Mutating a nanobody against a Croceicoccus TetR-type protein

The starting design is a 113-residue nanobody that sits mainly against helices of its target, an HTH tetR-type domain-containing protein from Croceicoccus. All structures and outcomes here are computed rather than measured, each verdict reflecting how a prediction rates the interface.

Target sequence: MLGSEPMNAITSEETGTSPRTRYDSPRMAERRVRILKFAHQILAEGGVEAMTINRLSELAEVAPSTIYRGFESKEGVIYQSIVEHMDGIADHLDGVGRPATFDAVEAEYDWIVTELHRDPEYARAIMQLYFSPTIDARARLSMRSVAIGRVEHFLGAMQDAGQLDPRIDPAIACERQVDLEYSVFLNWMQRSLKDESVADALKSAFFLAVAPILAEPARTEALERADAAAKRVAATEAD

Starting nanobody: DVQLQASGGGSVQAGGSLRLSCVASQNIFSRSLSGWYRQVPGSQRERVALIYGGYAIYAGSVEGRFTISRDNAKNSIYLQMNNLKPEDSAVYYCRASYLRDYWGQGTQVTVSS

The predicted pose of the binder on its target:
């Protein structure tokens, strides 16, 4: 135990070469929540470049050593902020039940984009980080895992309905669809795509990516939805 | 069809350790987004750890205490749980996600204070 809190029966401090130890005491849990709250705020206000341990220490009212003990580095803070954010998205999707229909995929994208626009500068910051060559691979996995799960859920239902083309490995489509999804977010982050176009761009990318591995009638429906969404994007972007 | 068999749960005092195992009937973990979830009665399952492509992520409440690993030769994933706390008590389920969800039957972990 490295704390100095007198009312916790905390064992003696280890030497200066002590391994880092994570506590889950009530006070440490409160500090963790506060640290991540202000990490989110810093990212939303000034992006990854604004994130420093000193700035976070000031806003969260904790010593820098407390942050280092809990998170190891500013990269660790950012990683865990992203994990909490992505867990919230996943919990919402699990909590409302997940039919695996074409309409459900579209509704999920509408909801995801609503959440993205609730805090757009935070979303831009984590998308900038996603495309950084120095991104923590764990943060990247956290972000991709939600999208992978959604694509696999849909394709599993198509397999159950006999509507997958058996000649094609669905895993290839999962990876490519997620890559396309993040390309849509890249265009939005770079302001190459209007806020109003993001949901339809995501829908178009999803259905275009999965259509080649579907059998009829699912293939035709996917192509029709991809086309309709693309036309809505074109109309919005022409304004 | 893929079957997942979870084991390794048990009772332990706070501060103790347990190692969970999940064995698949065929090679699924090398191709899937895999992990461990836990559930307390009356609550939703919560994600504890995921592994994919040689990388792992963890729920904040277990970061630094739990380690997920995979052994493709044995068609298995593991969860090493150290410094266990009473709030870690739950049924632990392994999961593999490849086109559909495959779930183990669960293994009970009980941590007494």

Numbering is sequential along each chain and follows no antibody scheme. The nanobody's L33 in CDR1 and Y52, Y55 and I57 in CDR2 cover the target's helical stretch from A137 to I148. In CDR3, S97, Y98, L99 and R100 reach target E152, D169, P170 and D160, respectively. Framework residues R47, E63 and K85 form salt bridges with target D87, R138 and D24.

Candidate 1. What happens when the starting nanobody receives Y55M and R100H?

Result: It ranks far better, and both mutations are carried forward. In CDR2, Y55 rests only on target A137, whereas M55 also reaches R138 and L141, perhaps because a flexible, nonpolar chain follows the helix surface more closely. In CDR3, H100 replaces the salt bridge to target D160 with a hydrogen bond and lies against G156 and D160. Either mutation could account for the gain.

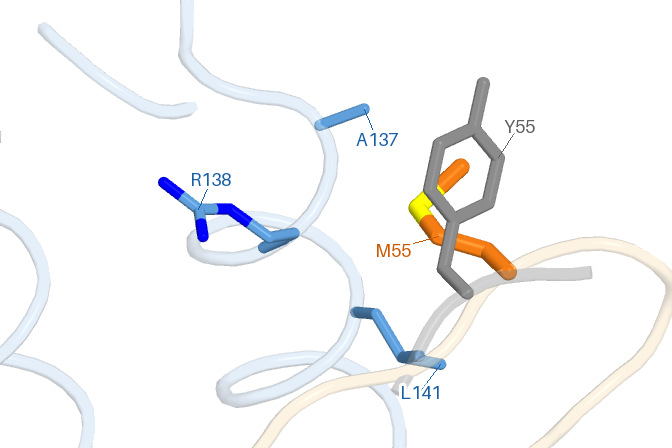
Y55M beside target A137, R138 and L141, with the old side chain gray, the new one orange and target residues blue. In every panel, a dashed line is a polar contact in that particular model; the discussion ignores those that don't recur across predictions.

Candidate 2. How does the running best respond to G53K and Y98L?

Result: The pair is predicted to improve binding and is kept. G53 in CDR2 has no consistent partner, while K53 forms a salt bridge with target E175. In CDR3, Y98 hydrogen-bonds to target D169 and rests on A171, but L98 only grazes E152. The new charge pair may outweigh those losses, although the nanobody also shifts position.

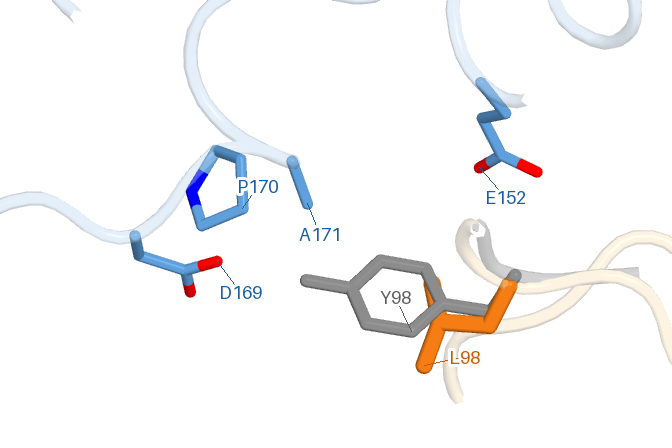
Y98L with target E152, D169, P170 and A171.

Candidate 3. What is the effect of adding S32A, L33I and Y52W?

Result: The modelled interaction gets stronger, making this the running best. In CDR1, residue 32 has no stable contact in either form, and I33 meets target S145 and I148 as leucine does. W52 gives up tyrosine's hydrogen bond to target E175 but spreads from L141 and I148 onto R144 and S145. The broader ring is a plausible source of the gain, though it is not tested alone. As the pose adjusts, the nanobody's I57 trades target R138 for V83.

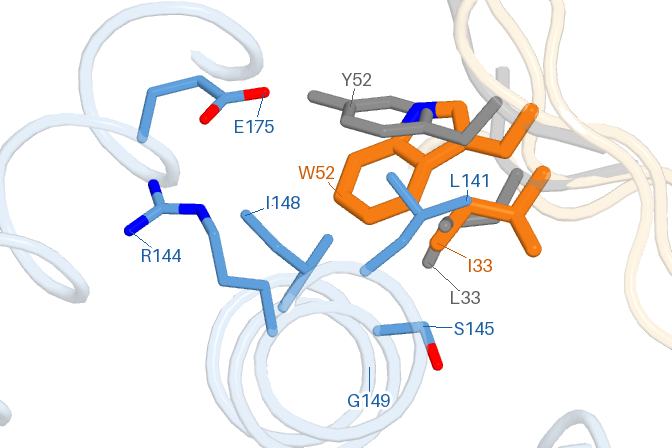
Y52W and L33I with target L141, R144, S145, I148 and E175.

Candidate 4. How do W52Y and I57K, both in CDR2, compare with the running best?

Result: They rank far worse and are dropped. Y52 regains the hydrogen bond to target E175 but leaves R144 and S145. K57 still touches target L141 and S142, exchanging V83 for a salt bridge with D87. Even with further salt bridges from the nanobody's R47, the added polar contacts seem a poor substitute for the lost packing.

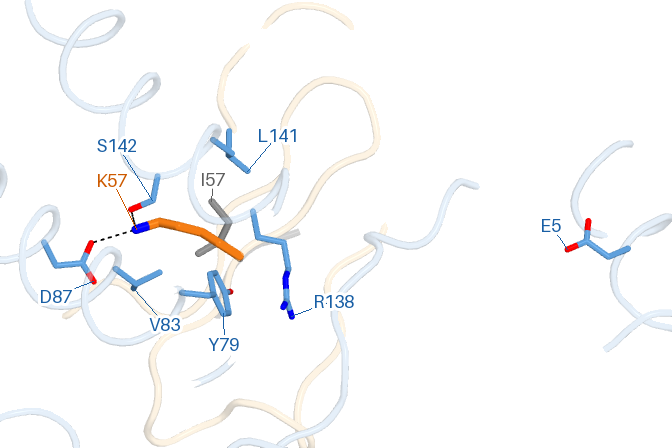
I57K with target V83, D87, L141 and S142.

Candidate 5. What if the same positions take W52L and I57S?

Result: This candidate is far inferior by the score, so the running best stands. Of tryptophan's target partners, L52 retains only L141. S57 hydrogen-bonds to target Y79 and touches L141 but loses V83 and S142. Both side chains are smaller, and together they probably leave too much of this surface uncovered.

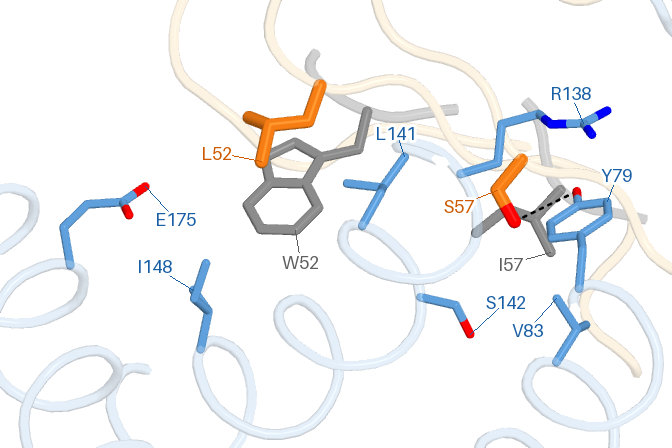
I57S and W52L with target Y79, V83, L141, S142 and I148.

Candidate 6. Where does a design with I57L and L99I rank?

Result: It ranks about the same and does not displace the running best. L57 keeps target L141 and S142 while swapping V83 for Y79 and R138. In CDR3, I99 preserves the backbone hydrogen bond to target E152 and the contact with P170, though it no longer packs against E152. These swaps conserve size and nonpolar character, which may be why they are tolerated.

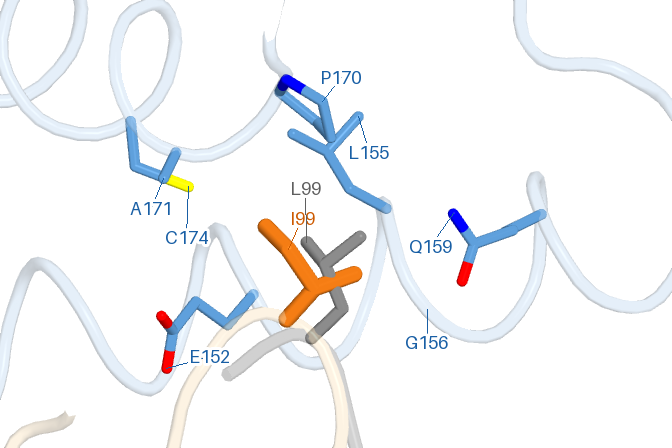
L99I with target E152, L155, G156 and P170.

Candidate 7. What do R31K in CDR1 and L98K in CDR3 do?

Result: Predicted binding is essentially unchanged, and neither is kept. In the running best, R31 forms a salt bridge with target D169, whereas K31 finds no lasting partner. K98 turns leucine's glancing contact with target E152 into a salt bridge, but the nanobody's S97 loses its hydrogen bond to that residue. The gains and losses may simply cancel.

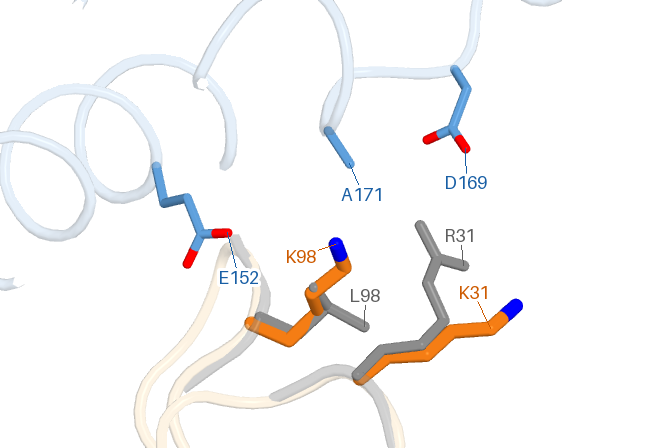
L98K and R31K with target E152, D169 and A171.

Candidate 8. How does the nanobody fare with R31Y and M55W?

Result: It ranks far worse, and both mutations are discarded. The prediction cannot place it reliably, so no new contacts are available to explain the drop. Tyrosine lacks the charge that pairs R31 with target D169, and tryptophan may be too bulky where M55 meets A137 and L141, but either cause is conjecture.

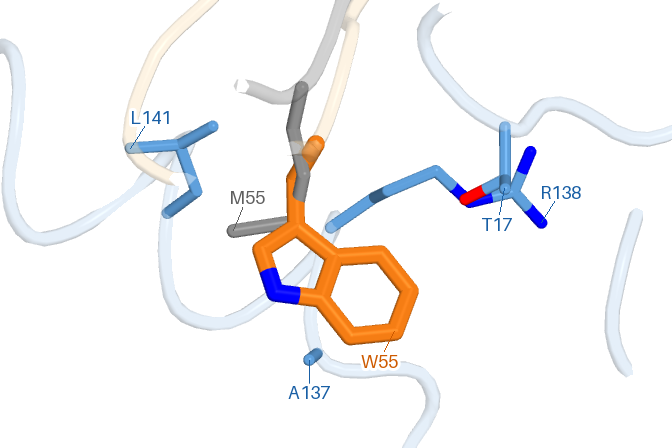
M55W with target A137, R138 and L141.

Candidate 9. What follows from Y58M in CDR2 with R95G and L99E in CDR3?

Result: The trio is predicted to impair binding severely and is set aside. Beforehand, Y58 only brushes target Y79, R95 has no regular partner, and L99 lies against target E152 and P170. The variant's pose is uncertain. Glutamate might be repelled by target E152, and glycine might loosen CDR3.

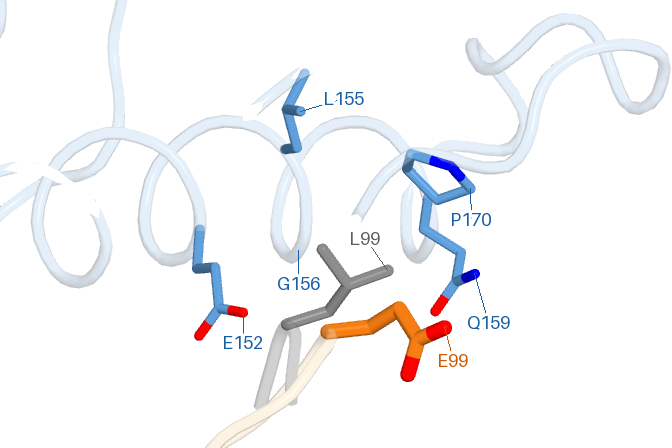
L99E, laid onto the earlier design's pose, with target E152, G156 and P170.

Candidate 10. How do I33F in CDR1 and A56G in CDR2 affect the interface?

Result: The modelled interaction gets much weaker, and the running best is retained. F33 meets target S145 and I148 as isoleucine does, and residue 56 remains marginal, skimming R138 and now Y79. The nanobody's W52, however, loses target R144, S145 and I148. Phenylalanine may crowd the tryptophan off their shared surface, though added flexibility from glycine could also contribute.

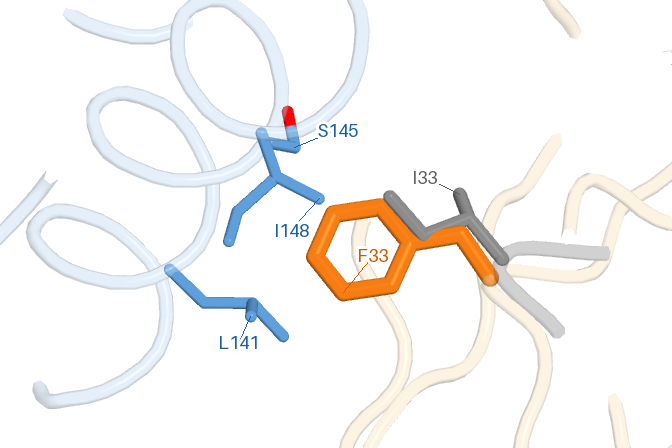
I33F with target L141, S145 and I148.

Candidate 11. What comes of introducing arginines through K53R and L98R?

Result: The design is inferior by the score and is not adopted. R53 keeps the salt bridge to target E175 and moves clear of the like-charged R144, but loses L141. R98 pairs with target D169 instead of grazing E152 and A171, while the nanobody's S97 loses its hydrogen bond to E152. The extra salt bridge apparently does not repay these losses.

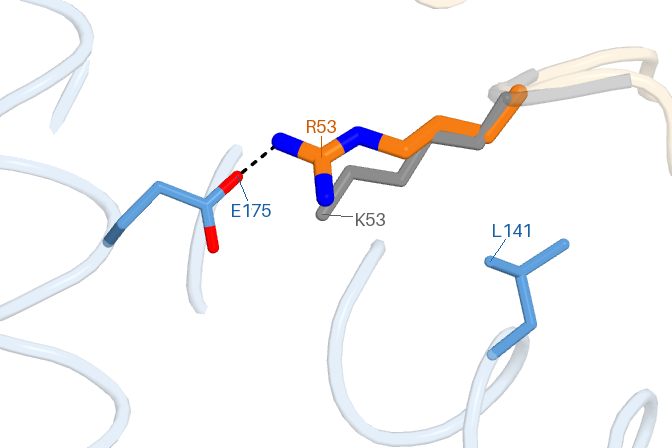
K53R with target L141 and E175.

Candidate 12. What happens when M55Y and H100R restore two starting residues?

Result: The design ranks worse, so M55 and H100 stay. Y55 now touches target R138 as well as methionine's partners A137 and L141. R100 regains the salt bridge to target D160 in place of histidine's hydrogen bond and contact with G156. The outcome agrees with candidate 1, but the contacts do not clearly explain it: tyrosine covers the helix here too, so reach alone cannot be an advantage of methionine.

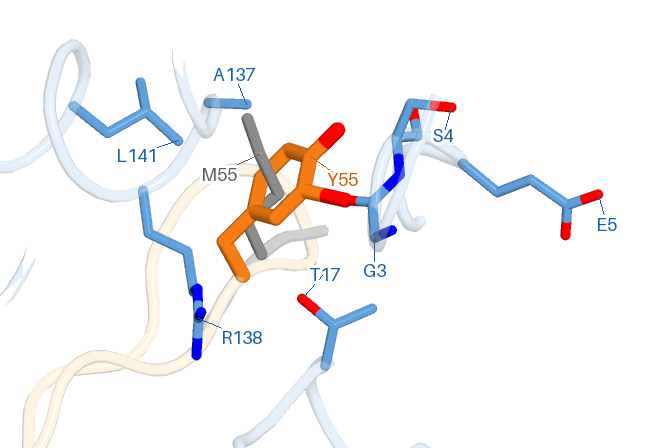
M55Y with target A137, R138 and L141.

Candidate 13. How does the combination of W52M, A56W and L99Y perform?

Result: It is far inferior by the score and goes no further. Without a trustworthy pose, only the old contacts offer clues. Methionine removes the broad ring covering target L141, R144, S145 and I148, while the other mutations add bulk near target R138 and beside E152 and P170. Any of these could disturb the fit.

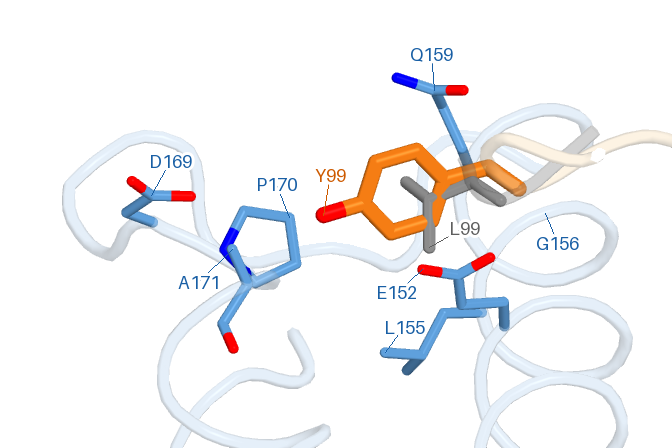
L99Y with target E152, G156, D169 and P170.

Candidate 14. What is the outcome of pairing M55Y with L99V?

Result: Predicted binding falls sharply, and the pair is rejected. No dependable placement emerges. Tyrosine puts a rigid ring where M55 meets target A137 and L141, and valine may be too short to span target E152 and P170. The drop exceeds that of candidate 12, which also carries M55Y. This casts suspicion on valine, although the two designs differ at position 100 as well.

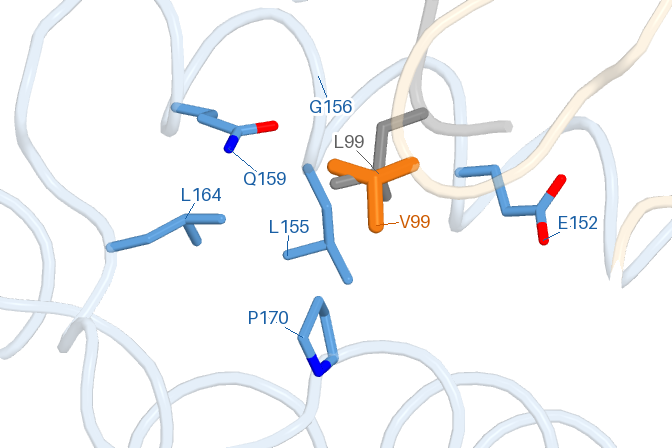
L99V with target E152, L155, G156 and P170.

The overall best is candidate 3, which carries S32A, L33I, Y52W, G53K, Y55M, Y98L and R100H. It ranks far better than the start, and its interface is predicted with confidence.

Final nanobody: DVQLQASGGGSVQAGGSLRLSCVASQNIFSRAISGWYRQVPGSQRERVALIWKGMAIYAGSVEGRFTISRDNAKNSIYLQMNNLKPEDSAVYYCRASLLHDYWGQGTQVTVSS

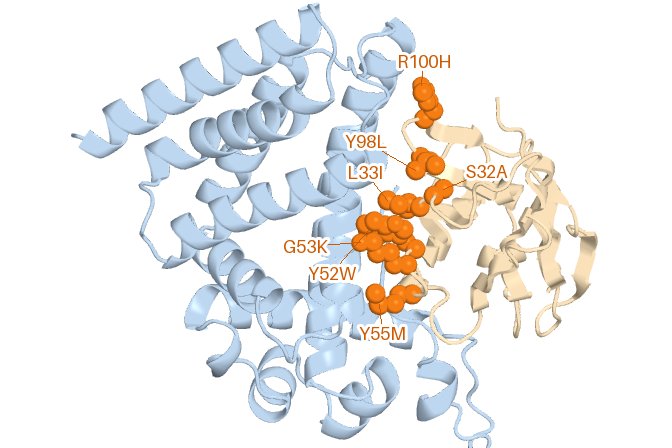
The whole final complex, with the target pale blue, the nanobody pale orange and side chains that differ from the start as orange spheres.

Against this target, the predictions favor close, largely nonpolar packing on the helix around L141 to I148, although mutations made in groups leave each position's share uncertain. The preferred nanobody has a broad tryptophan at 52, flanked by isoleucine at 33, flexible methionine at 55 and isoleucine or leucine at 57. In CDR3, leucine or isoleucine at 99 suits target P170. Around this core, the nanobody's R31, R47, K53 and K85 pair with target D169, D87, E175 and D24, while its S97 and H100 hydrogen-bond to target E152 and D160.

The predictions disfavor designs with a smaller residue at nanobody position 52, aromatic rings at 33 or 55, polar residues at 57, or a shorter, acidic or aromatic residue at 99. They also suggest avoiding new salt bridges that come at the expense of the central packing.